Engineer: What surface does this antibody Fv cover on its target, a rhodanese domain-containing protein from Candidatus Saccharibacteria?

Target: MKRIIIDVREPHEYEEDHVEGALNIPPAELLAGAKKLDDVAKDAELILYCKSGSRSNVSIQILKSLGFTNLVNGINAGQVQKKYM

Starting design: VH: DVQLQESGPSLVKPSQTLSLTCSVTGDSITKRDHSWIRKFPGNRLEYMGYVTKEGITFYNPSLKSRISITRDTSKNQYYLDLNSVTTEDTATYYCANGNYKYWGQGTLVTVSA VL: DIVLTQSPATLSVTPGNSVSLSCRASQSVLYQLHWYQQKSHESPRLLIKFATKLVSGIPSRFSGSGSGTDFTLSINSVETEDFGMYFCQQLLYRPSTFGGGTKLEIK

Analyst: It covers the stretch from Tyr14 to Leu23, which includes the acidic Glu15, Glu16, Asp17 and Glu20. It also reaches Lys2, Lys36, Val40 and the C-terminal region around Gln81. Numbering is sequential along each chain, including the binder's VH and VL. Every structure and effect here comes from a model's assessment of the interface, not from measurement.

Engineer: The first mutant combines VH K31R in CDR-H1 and VH E54D in CDR-H2. Lys31 grazes target Asp17, and Glu54 grazes target Gly78. Does the pair favour or disfavour binding?

Analyst: It is predicted to favour binding, and this becomes the working design. Arg31 still only brushes Asp17, and Asp54 has no lasting contact, so the contacts don't explain the gain. Neither substitution can be credited alone.

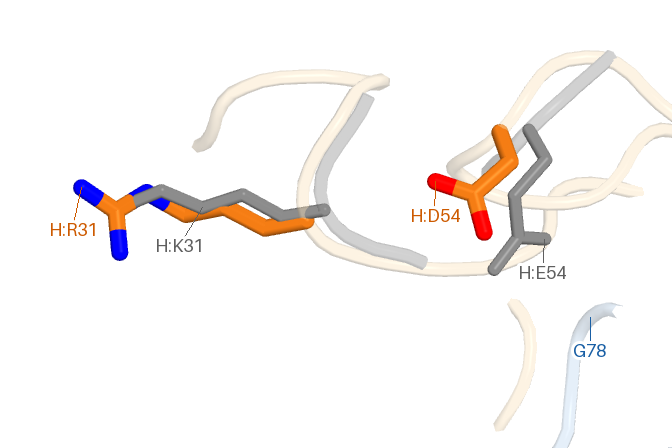
VH K31R and E54D with target Gly78, showing old side chains in gray, new ones in orange and target residues in blue. Each close-up shows one of several predicted models, with close polar atoms joined by dashes; the text follows the consensus of the predictions, so the two can differ.

Engineer: VH Tyr50 lies against target Glu20 and hydrogen-bonds to Gln81, while VL Leu30 rests on target Leu23 and Val40. How would you classify binding with VH Y50T plus VL L30E?

Analyst: Sharply decreased, in the prediction, with no reliable placement of the antibody. Losing the aromatic ring or putting a charge on a hydrophobic patch could each be responsible.

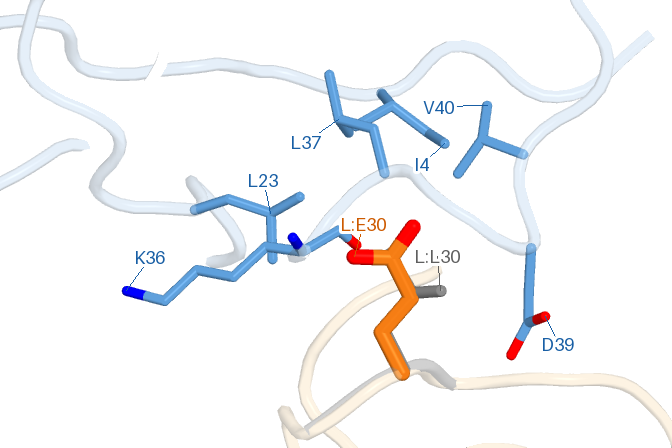
VL L30E, laid onto the earlier design's pose, with target Ile4, Leu23, Lys36, Leu37, Asp39 and Val40.

Engineer: VL Arg94 in CDR-L3 leans on target Met85. Would R94K disrupt binding?

Analyst: No, predicted binding looks undisturbed. Lysine keeps the Met85 contact and hydrogen-bonds to the target's Glu20 backbone, while VL Leu92 loses target Leu23. One long cation seems to stand in for another, and the working design keeps arginine.

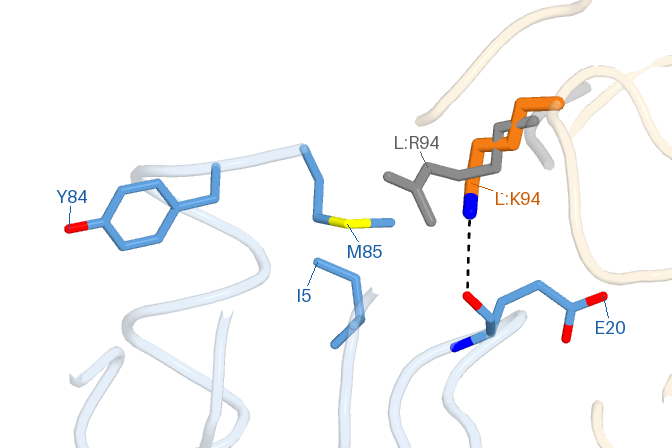
VL R94K with target Ile5, Glu20, Tyr84 and Met85.

Engineer: VH Thr52 contacts target Gln81. VL Gln32 in CDR-L1 hydrogen-bonds to the target's Ala22 backbone and sits against Leu23. Is VH T52H with VL Q32V favourable?

Analyst: It strongly disfavours modelled binding, and no dependable complex emerges. Valine's side chain cannot make that hydrogen bond, and histidine may crowd Gln81, but the two effects can't be separated.

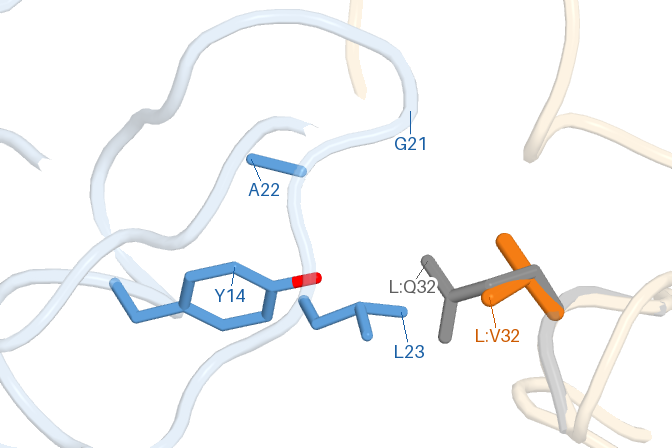
VL Q32V with target Tyr14, Gly21, Ala22 and Leu23.

Engineer: VH Tyr100 in CDR-H3 lies against target Glu20 and hydrogen-bonds to it. Is binding increased, decreased or unchanged with Y100N?

Analyst: Essentially unchanged, as computed, so it isn't adopted. Asparagine makes no consistent contact, but VH Tyr47 picks up a hydrogen bond to Glu20, which may compensate.

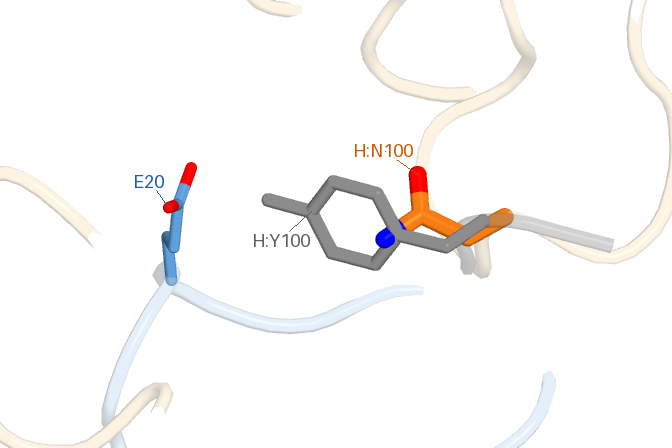
VH Y100N with target Glu20.

Engineer: VL Leu91 in CDR-L3 only skims target Glu20 and Gly21. Would L91I disrupt binding?

Analyst: No, binding is expected to stay about level, and leucine remains. Isoleucine just brushes Gly21, so the swap probably alters little that the target touches.

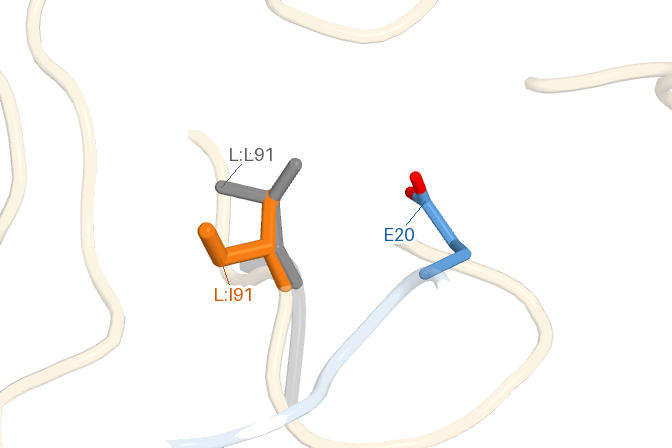
VL L91I with target Glu20.

Engineer: Does VL L30G favour or disfavour binding? That is the CDR-L1 leucine on target Leu23 and Val40.

Analyst: It heavily disfavours predicted binding, leaving the antibody's position uncertain. Glycine has no side chain to cover those hydrophobic residues and may also loosen the loop. This single substitution suggests that Leu30 is an anchor.

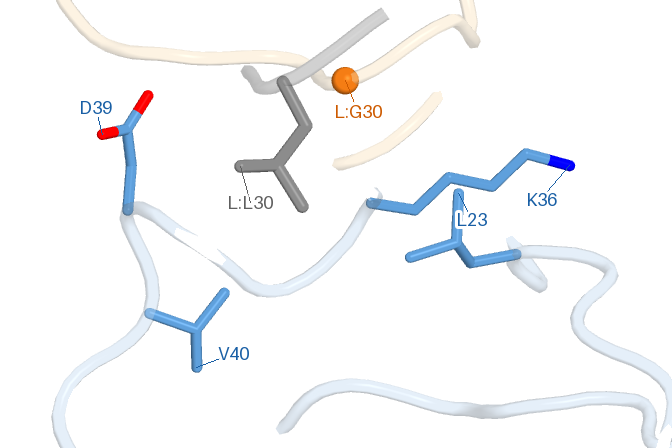
VL L30G with target Leu23, Lys36, Asp39 and Val40.

Engineer: Classify VL Q32Y, which replaces the glutamine that meets the target's Ala22 backbone and Leu23.

Analyst: Computed binding is greatly decreased, and the model finds no convincing arrangement. A rigid aromatic ring probably fits poorly where a slender amide reaches the backbone.

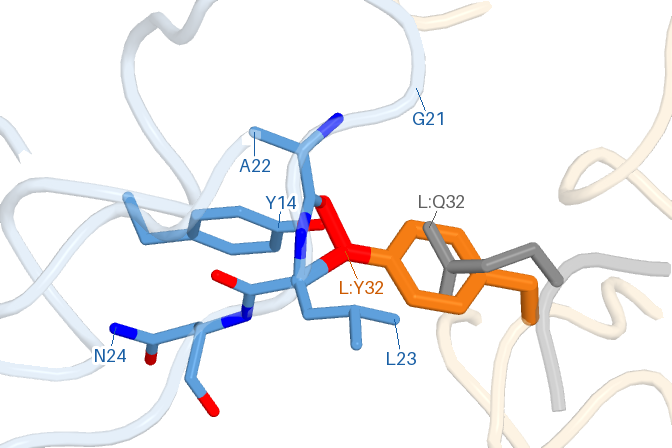
VL Q32Y with target Tyr14, Gly21, Ala22, Leu23 and Asn24.

Engineer: VH Gly98 in CDR-H3 hardly reaches target Glu20, and VL Arg94 rests on target Met85. Would VH G98S with VL R94Y disrupt binding?

Analyst: No, it looks much the same in the prediction, and the pair is not kept. Ser98 hydrogen-bonds to target Asp17, and other VH residues gain contacts with Asp17 and Gln81, but Tyr94 has no stable partner. Gains and losses may cancel.

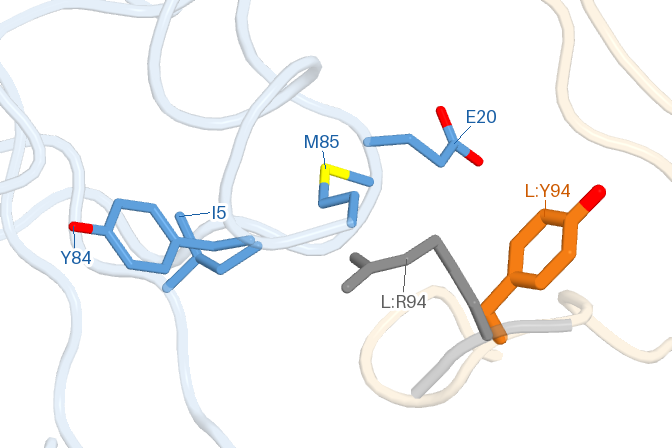
VL R94Y with target Ile5, Glu20, Tyr84 and Met85.

Engineer: Does VL R94Q, replacing the same arginine on target Met85, favour or disfavour binding?

Analyst: It favours predicted binding and joins the working design. Gln94 makes a backbone hydrogen bond with target Lys2, and VH Phe58 now meets Met85, although VL Leu92 leaves target Leu23. Removing a positive charge near Lys2 may help. Neutral tyrosine brought no gain alongside G98S, however, so glutamine's size and flexibility may matter too.

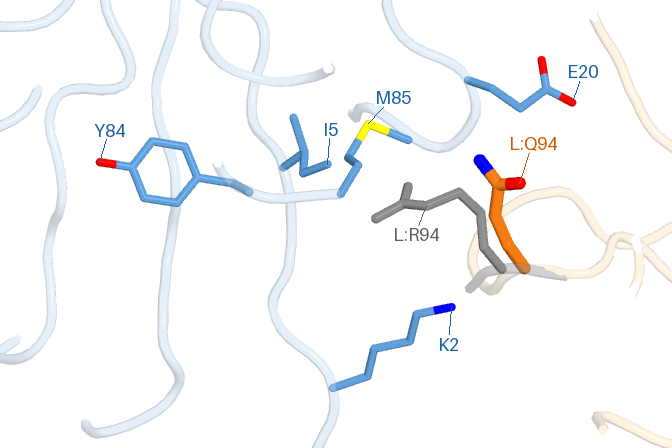
VL R94Q with target Lys2, Ile5, Glu20, Tyr84 and Met85.

Engineer: VL Gln32 still bonds to the target's Ala22 backbone and touches Leu23. Is binding increased, decreased or unchanged with Q32H?

Analyst: Decreased by a large margin, as modelled. Yet histidine keeps both contacts, hydrogen-bonds to target Tyr14 and presses against Gly21, so the contacts don't explain the loss. Together with the valine and tyrosine mutants, this suggests a site suited to glutamine's particular shape.

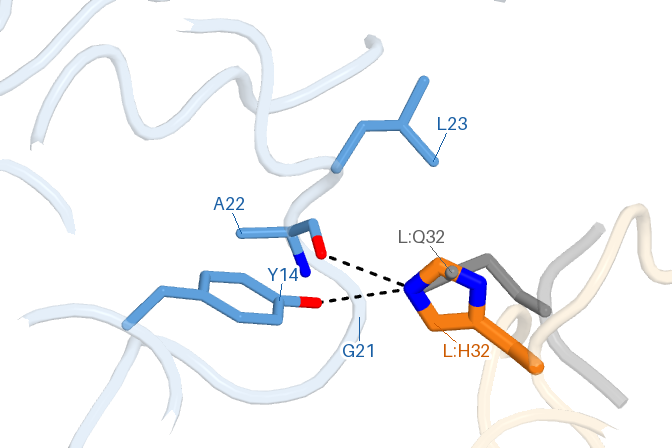
VL Q32H with target Tyr14, Gly21, Ala22 and Leu23.

Engineer: VL Tyr31 lies on target Leu23 and Lys36 and hydrogen-bonds to the Asn24 backbone. VL Lys49, in the framework, forms a salt bridge with target Glu15. Would Y31D plus K49H disrupt binding?

Analyst: Yes, predicted binding is weakened, so both are dropped. Asp31 forms a salt bridge with Lys36 but gives up the ring's packing, and His49 scarcely reaches Glu15. VL Gln32 also loses its bond to target Ala22. Any of these losses could outweigh the new charge pair.

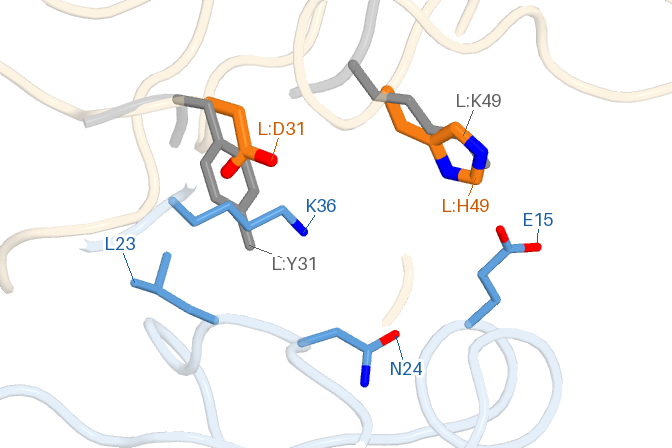
VL Y31D and K49H with target Glu15, Leu23, Asn24 and Lys36.

Engineer: VH Asp33 in CDR-H1 sits close to target Asp17 and Glu20. Does D33R favour or disfavour binding?

Analyst: It strongly favours binding in the prediction and enters the working design. Arg33 forms salt bridges with both acids, makes a backbone hydrogen bond with Asp17, and lies against target His18, bonding to its side chain and backbone. VH Tyr50 engages target Gln81 and VL Gln94 reaches Glu20, though VH Lys53 loses its bridge to Asp17 and VH Phe58 leaves target Met85. The likely reason for the gain is that repulsion becomes attraction, with a guanidinium group able to serve several partners at once.

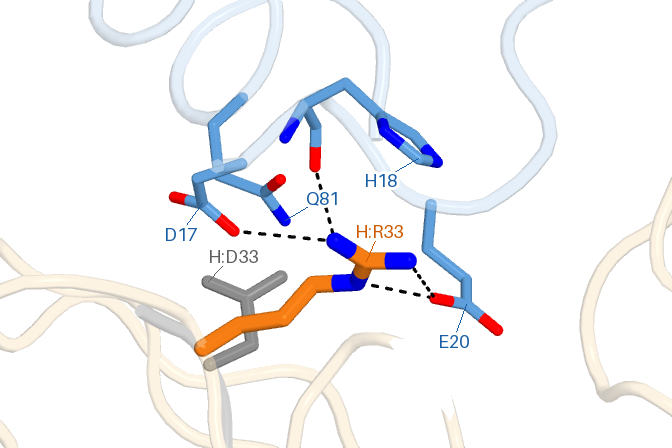
VH D33R with target Asp17, His18, Glu20 and Gln81.

Engineer: VL Tyr93 in CDR-L3 rests against target Lys2. How do you classify Y93E?

Analyst: Expected binding is about unchanged, and tyrosine stays. Glutamate keeps the contact and adds a salt bridge to Lys2, which perhaps only repays the cost of taking water away from the two charges.

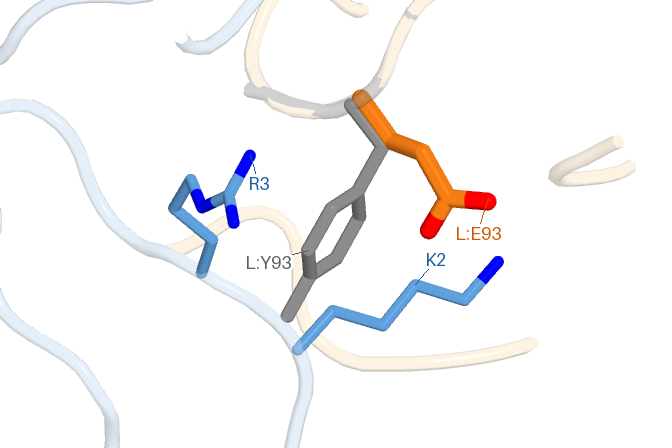
VL Y93E with target Lys2 and Arg3.

Engineer: Would VL L30D with VL Y93F disrupt binding? Leu30 covers target Leu23 and Val40, and Tyr93 meets target Lys2.

Analyst: Yes, modelled binding is severely disrupted, with no trustworthy placement. Aspartate on a hydrophobic patch is the likelier cause, given the other Leu30 mutants, though this pair doesn't isolate it.

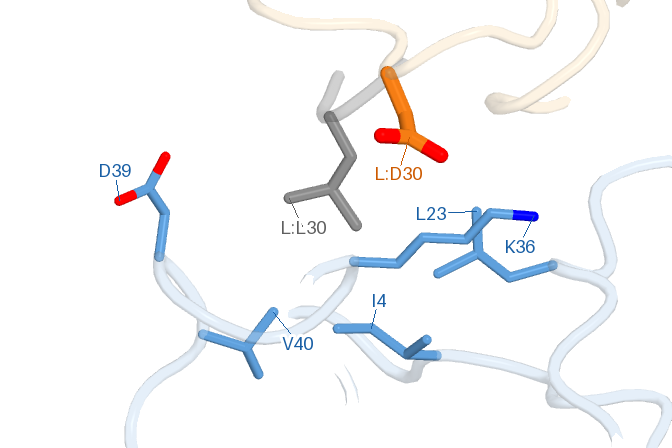
VL L30D with target Ile4, Leu23, Lys36, Asp39 and Val40.

Engineer: Which design comes out best overall?

Analyst: The one carrying VH K31R, D33R and E54D with VL R94Q. Its predicted binding is far better than the starting design's, and its interface is modelled with confidence.

Final design: VH: DVQLQESGPSLVKPSQTLSLTCSVTGDSITRRRHSWIRKFPGNRLEYMGYVTKDGITFYNPSLKSRISITRDTSKNQYYLDLNSVTTEDTATYYCANGNYKYWGQGTLVTVSA VL: DIVLTQSPATLSVTPGNSVSLSCRASQSVLYQLHWYQQKSHESPRLLIKFATKLVSGIPSRFSGSGSGTDFTLSINSVETEDFGMYFCQQLLYQPSTFGGGTKLEIK

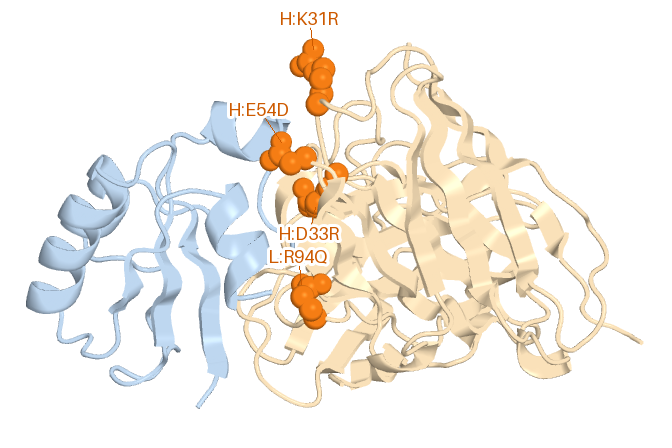
The final complex, with the target in pale blue, the binder in pale orange and side chains that differ from the start as orange spheres.

Engineer: What does this target want from a binder?

Analyst: The predictions favour arginine at VH 33, facing target Asp17, His18 and Glu20. They also favour a hydrophobic leucine at VL 30 over target Leu23 and Val40, glutamine at VL 32 to reach the target backbone at Gly21 and Ala22, and glutamine over a cation at VL 94.

Around these, VH Tyr50 and Thr52 meet target Gln81, VL Tyr31 covers target Leu23 and Lys36, and VL Lys49 pairs with target Glu15. They look worth keeping, though the evidence comes only from paired substitutions. VH 100, VL 91 and VL 93 each tolerate a replacement, and an extra contact need not improve predicted binding.

The predictions argue against an acid at VH 33, an acid or glycine at VL 30, and a ring or, less certainly, a short branched side chain at VL 32.